Client: What surface does this 69-residue minibinder cover? Its target is a winged helix-turn-helix domain-containing protein from Eubacteriales.

Target: MSELHYHVTLRLFRDEKGFGPGPMRLLRGIERTGSLQRSAEQMGMAYSKAWKMLRALEAEWGFAMTEKHAGGAGGGGSSLTPACLDLLSRYERMLAAVERQAALSFEEHFSDL

Starting binder: MSKVVKVKATIKSKDDDKGPLKVEIEVTIRARSGSNRDDAKKAAISIALDIAANHNGGDAEIKFEVTDE

Backbone model:
Amino acid sequence: MSELHYHVTLRLFRDEKGFGPGPMRLLRGIERTGSLQRSAEQMGMAYSKAWKMLRALEAEWGFAMTEKHAGGAGGGGSSLTPACLDLLSRYERMLAAVERQAALSFEEHFSDL
Amino acid sequence: MSKVVKVKATIKSKDDDKGPLKVEIEVTIRARSGSNRDDAKKAAISIALDIAANHNGGDAEIKFEVTDE
Repeated sequence: MSELHYHVTLRLFRDEKGFGPGPMRLLRGIERTGSLQRSAEQMGMAYSKAWKMLRALEAEWGFAMTEKHAGGAGGGGSSLTPACLDLLSRYERMLAAVERQAALSFEEHFSDL
Repeated sequence: MSKVVKVKATIKSKDDDKGPLKVEIEVTIRARSGSNRDDAKKAAISIALDIAANHNGGDAEIKFEVTDE
């Protein structure tokens, strides 16, 4: 029985701000709730920190991550832009590939420790 | 007390129309009490190397940083 446990984290950079697990969860939370504030609350992150993170990512990646919808029935909300959804999808696919390779490597070399 | 080893692999891709992209992969190995720290270190490095080898790019520059806790 193995006494080793592993975890893998992926971060993508165009400059200094990494796109990793935090940004992924924040953005998917916005998609789910329609709200940056609610997404941040669900992660236990201060709203001001979430806002700064979002603006930094937009500056680094060169496109808006969210778009605001005018208040109709039920009021306004926010959704992810097509460019943001594309980035998220690429990140998540790469993360899945990285996790698969990690599991294969671990099983091949260390599963019996 | 648990022992934690982190290995960070940094892979730089060549430039494209969107500018430089750096990929950082961090492998964290937690070993229970009684496990060999050297085995945890080898596991983290081997996993990071295998992941890096599957990264396309041809001219990838790979750096490793090892942190013990």

Consultant: It covers an exposed strand edge and the neighboring helix. The binder's second strand pairs with the target's backbone from His5 to Phe13, while its helix lies against the target's Val98 to Phe110. Every structure here is computed, and each effect on binding comes from a calculation rather than a measurement.

Client: What happens with arginine in place of Lys22 and leucine in place of His55 in the binder?

Consultant: This variant is a better predicted binder and becomes the running best. Arg22 keeps lysine's backbone pairing and packing with target Phe13 and adds a hydrogen bond to the backbone of target Asp15. On the binder's helix, Leu55 meets target Val98, where histidine had no steady partner. Either the added bond or the nonpolar contact could account for the gain.

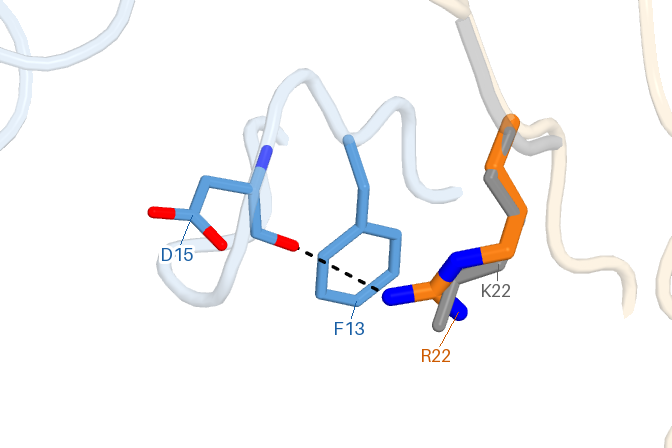
Arginine in place of Lys22 near target Phe13 and Asp15, with the old side chain gray, the new one orange and target residues blue. Throughout, dashed lines are the polar contacts of just the one model drawn; the description keeps to bonds found in a majority of the models.

Client: And proline in place of Arg30, arginine in place of Ala43 and leucine in place of Ile47?

Consultant: Together they are expected to reduce affinity. On the binder's helix, Arg43 adds a salt bridge to target Asp112, and Leu47 reaches target Phe110. But Pro30 loses the backbone hydrogen bond with target His5. Proline has no amide hydrogen to donate, so broken strand pairing may outweigh the new contacts.

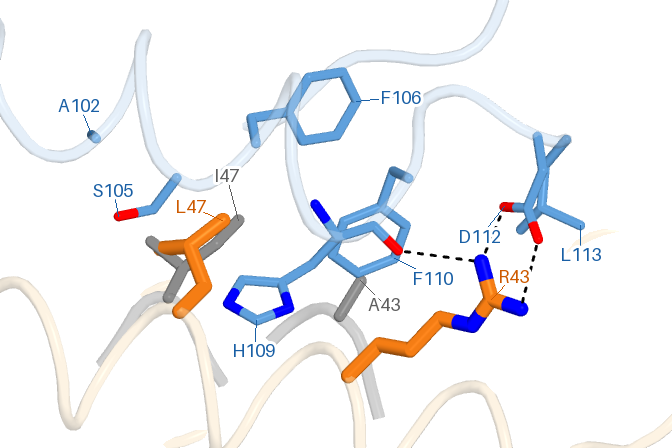
Leucine in place of Ile47 and arginine in place of Ala43, with target Phe106, Phe110 and Asp112.

Client: What about arginine in place of Glu26, threonine in place of Ser46 and leucine in place of Asn54?

Consultant: Predicted binding is about the same, so the running best stays. Arg26 keeps the backbone bond to target Thr9 but brings a positive charge near target Arg11. Thr46 adds contact with target His109, and Leu54 trades a hydrogen bond to target Gln101 for packing against target Ala97 and Val98. Gains and losses may cancel.

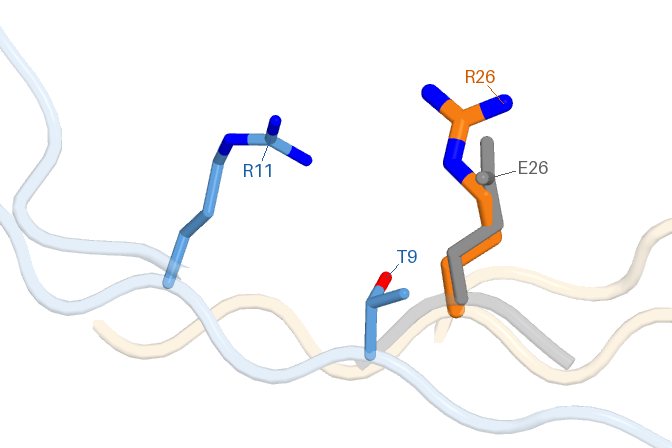
Arginine in place of Glu26, beside target Thr9 and Arg11.

Client: How about valine in place of Arg22, isoleucine in place of Thr28 and lysine in place of Arg32?

Consultant: That variant is less likely to bind, by the model. Val22 still pairs with the backbone of target Phe13, but no longer rests against its side chain or bonds to target Asp15. Ile28 adds packing with target His7, and Lys32 bonds to the backbone of target Glu3. Valine's short reach is a plausible cost.

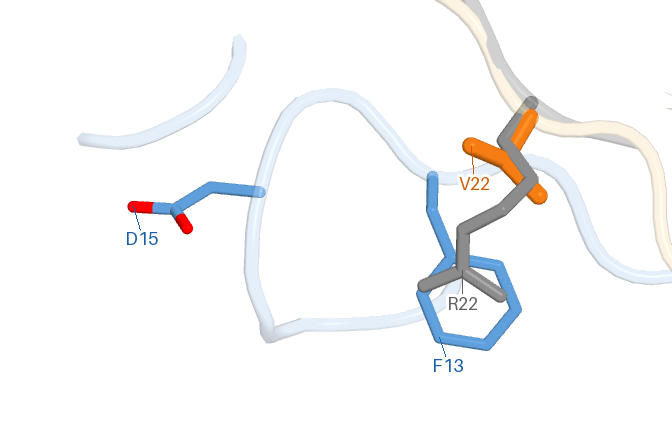
Valine in place of Arg22, near target Phe13 and Asp15.

Client: Suppose it has glutamate in place of Gly19 and isoleucine in place of Thr28?

Consultant: The pair is predicted to destabilize the complex. Ile28 again lies against target His7, but the binder's loop loses both Gly19's backbone hydrogen bond and Asp16's salt bridge to target Arg14. Glycine may permit a loop shape that glutamate disfavors, though neither replacement is isolated.

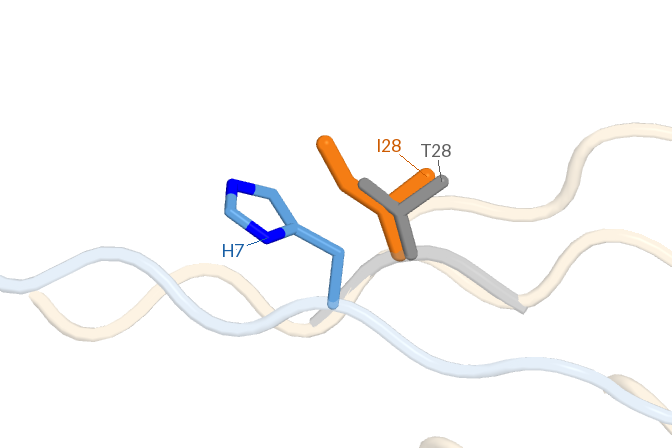
Isoleucine in place of Thr28, beside target His7.

Client: What comes of lysine in place of Arg32 and glutamate in place of Asp50?

Consultant: Expected affinity is essentially unchanged, and neither is kept. The longer Glu50 retains the hydrogen bond to target Ser105 and adds one to target His109. Lys32 pairs with target Glu3, which arginine only grazed. Lost bonds between the binder's loop and target Arg14 may offset these gains.

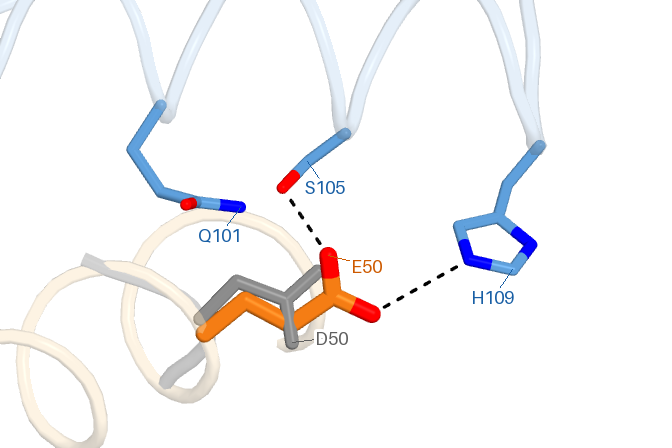
Glutamate in place of Asp50, with target Gln101, Ser105 and His109.

Client: And glutamine in place of Lys18, tyrosine in place of Arg22 and tryptophan in place of Glu26?

Consultant: The model finds no clear difference, so the running best stands. Gln18 makes closer contact with target Arg14, while Tyr22 stays against target Phe13 but gives up the bond to target Asp15. Trp26 simply preserves the pairing with target Thr9. These strand positions seem to tolerate aromatic rings while the backbone bonds hold.

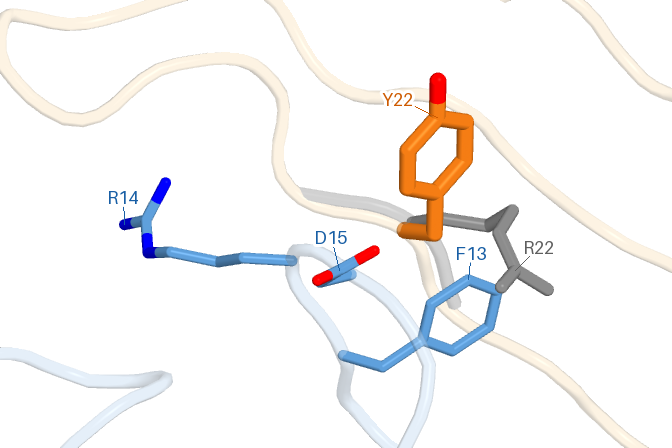
Tyrosine in place of Arg22, with target Phe13, Arg14 and Asp15.

Client: What about glutamine in place of Val27, leucine in place of Ser46 and threonine in place of Asn54?

Consultant: This is a far poorer predicted binder. Gln27 still meets target Val8, but sets a polar amide against a nonpolar side chain, which may be costly. Leu46 adds contact with target His109, and Thr54 keeps its hydrogen bond to target Gln101 without the packing. The binder's loop also loses its bonds to target Arg14, so the blame may be shared.

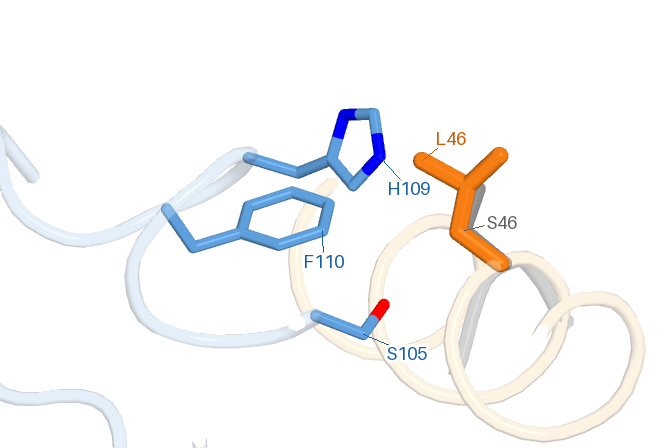
Leucine in place of Ser46, near target Ser105, His109 and Phe110.

Client: How does it fare with glutamate in place of Pro20, serine in place of Ile25 and serine in place of Arg30?

Consultant: These are expected to reduce affinity. The binder shifts along the target strand: Ser30 pairs with target His7 instead of His5, and binder Glu26 and Glu24 now pair with target Arg11 and Phe13. Glu20 loses proline's light contact with the target. Removing the nonpolar Ile25, which brushed target Leu10 and Val98, may let the strand slip.

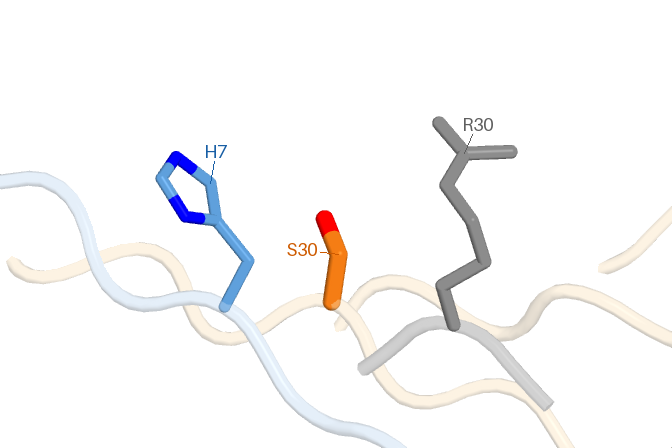
Serine in place of Arg30 near target His7, with the old binder laid onto the new pose.

Client: And asparagine in place of Lys8, isoleucine in place of Val23 and leucine in place of Ile51?

Consultant: By the model, the variant is less likely to bind. Binder position 8 has no lasting target contact either way. Ile23 adds target Met94 to valine's contact with target Leu12, and Leu51 keeps isoleucine's partners. Binder Leu55 loses target Val98, but the contacts offer little other explanation.

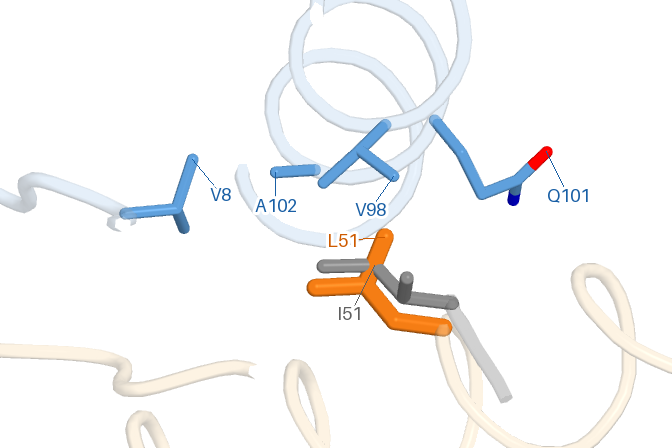
Leucine in place of Ile51, among target Val8, Val98, Gln101 and Ala102.

Client: What about isoleucine in place of Val23, aspartate in place of Ser35 and leucine in place of Ile47?

Consultant: This set is predicted to stabilize the complex and gives the new running best. Ile23 again reaches target Met94, while Asp35, in a loop, has no steady partner. Leu47 gives up target Ala102, keeps Phe106 and gains Tyr6, Ser105 and Phe110. Its branching may suit that aromatic patch. Both Ile23 and Leu47 also appear in poorer variants, so the accompanying replacements seem to matter.

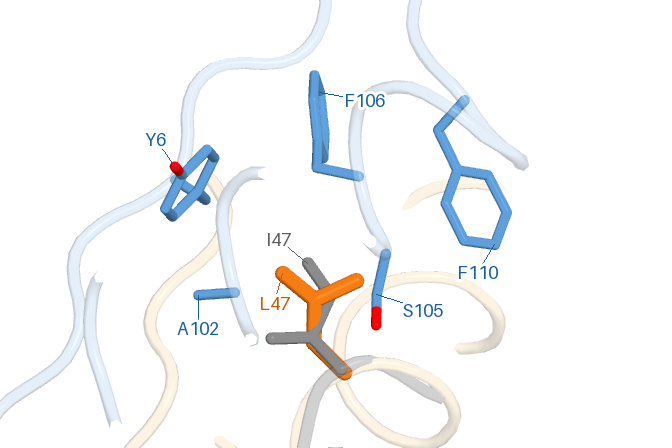
Leucine in place of Ile47, with target Tyr6, Ala102, Ser105, Phe106 and Phe110.

Client: From there, what about aspartate in place of Gly19, phenylalanine in place of Glu26 and tyrosine in place of Val27?

Consultant: That variant is much less likely to bind, by the model. It cannot be placed reliably on the target, so its contacts are unknown. The old residues met target Arg14, Thr9 and Val8, respectively. Since tryptophan is tolerated at binder position 26, crowding by Tyr27 or the loss of glycine is the likelier cause.

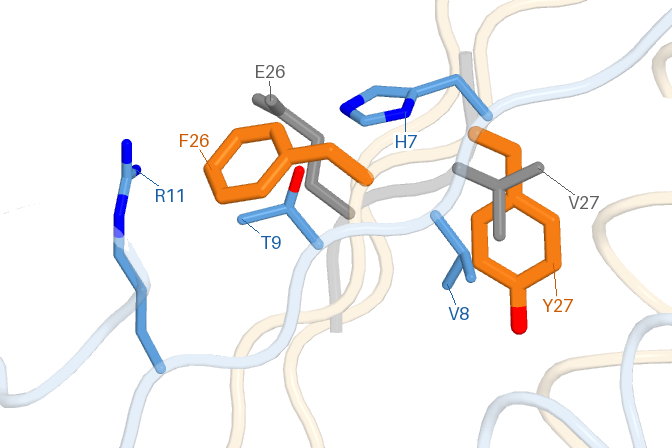
Phenylalanine in place of Glu26 and tyrosine in place of Val27, with target His7, Val8, Thr9 and Arg11.

Client: And tyrosine in place of Ile23, phenylalanine in place of Leu47 and tyrosine in place of Asp50?

Consultant: They are expected to reduce affinity sharply. Tyr23 adds target Leu10, and Phe47 keeps leucine's partners, but Tyr50 loses the hydrogen bond to target Ser105. Binder Pro20 also leaves target Leu12 and Trp61. The rings may be too bulky for a close fit.

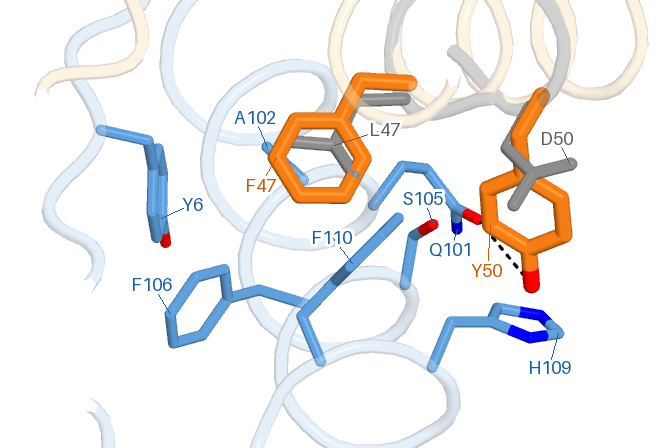
Phenylalanine in place of Leu47 and tyrosine in place of Asp50, near target Tyr6, Ser105, Phe106 and Phe110.

Client: What happens with isoleucine in place of Thr28 and arginine in place of Ala43?

Consultant: The pair is predicted to destabilize the complex greatly. Ile28 adds packing with target His7. Where alanine met only target Phe110, Arg43 also reaches the target's Leu113, Asp112 and His109 backbone. Farther away, binder Pro20 loses its packing and binder Leu21 its pairing with target Phe13. Gains at one end of the interface may come at the other's expense.

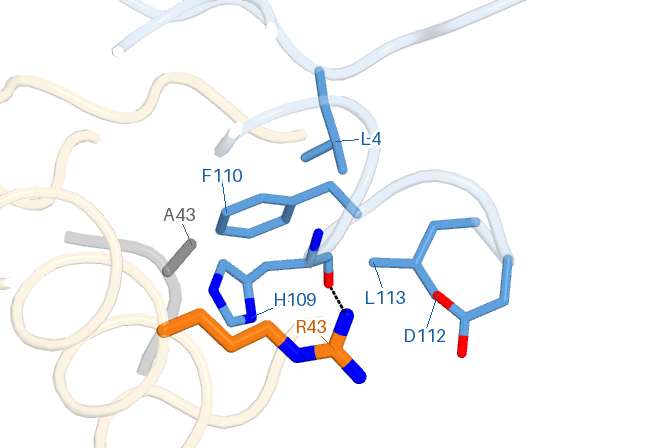
Arginine in place of Ala43, with target His109, Phe110, Asp112 and Leu113.

Client: How about glutamate in place of Gly19 with arginine in place of Ala43?

Consultant: The result is a much poorer predicted binder. Glu19 exchanges glycine's backbone bond to target Arg14 for a salt bridge, and Arg43 again engages target Asp112. Binder Pro20 and Leu21 lose the same contacts as before, which the new charge pairs apparently cannot make up for.

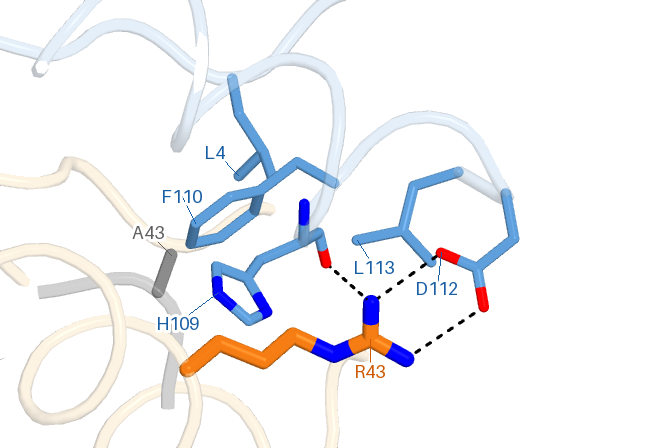
Arginine in place of Ala43, near target Leu4, His109, Phe110, Asp112 and Leu113.

Client: And valine in place of Ala40, arginine in place of Ala43 and leucine in place of Ile51?

Consultant: This combination is expected to enhance affinity and becomes the running best. Val40 grazes target Phe110 instead of Leu4, and Leu51 keeps target Val8, Gln101 and Ala102 while releasing Val98. Arg43 bonds to target His109 and Asp112, this time with the contacts of binder Pro20 and Leu21 intact. Binder Ile29 gains target Phe106 and Phe110. The helix may now accommodate arginine without disturbing the far end, but no single replacement can take the credit.

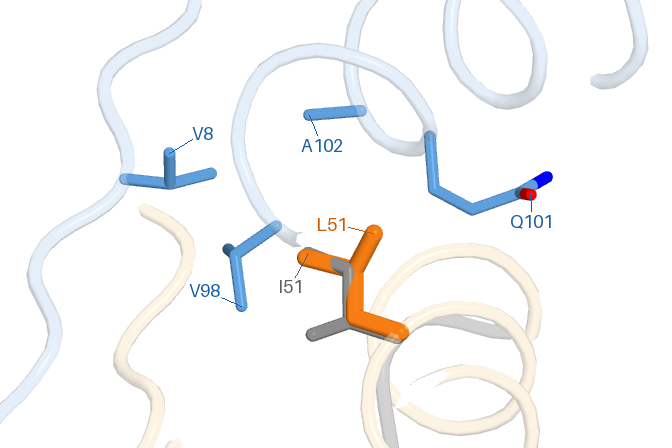
Leucine in place of Ile51, beside target Val8, Val98, Gln101 and Ala102.

Client: Which design is best overall?

Consultant: That one, a far better predicted binder than the start, with a confidently modelled interface. It carries Arg22, Ile23, Asp35, Val40, Arg43, Leu47, Leu51 and Leu55.

Final binder: MSKVVKVKATIKSKDDDKGPLRIEIEVTIRARSGDNRDDVKKRAISLALDLAANLNGGDAEIKFEVTDE

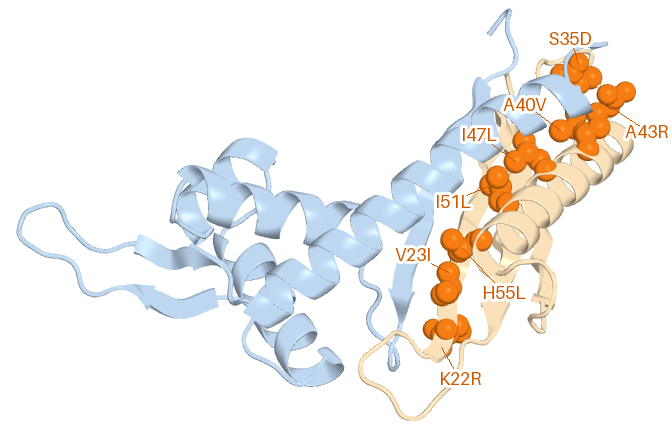
The whole final complex, with the target pale blue, the binder pale orange and side chains that differ from the start as orange spheres.

Client: What does this target want from a binder?

Consultant: The predictions favor an unbroken binder strand, from Leu21 to Arg30, paired in register with the target's edge. Along it they favor a long side chain at position 22 against target Phe13, and aliphatic residues at 23, 25, 27 and 29. Just before it, binder Gly19 and Pro20 hold the loop against target Arg14, Leu12 and Trp61.

On the binder's helix, the favored design has leucines at 47, 51 and 55 covering the nonpolar surface from target Phe110 to Met94, and an acidic residue at 50 bonding to target Ser105. Binder Arg43 reaches target Asp112, but features in an improvement only alongside Val40 and Leu51.

The predictions disfavor variants with proline in the paired strand, polar or bulky residues at binder position 27, serines at 25 and 30, isoleucine at 28, an acid at 19, or aromatic rings together at 23, 47 and 50. Because the replacements come in groups, each of these preferences is an inference.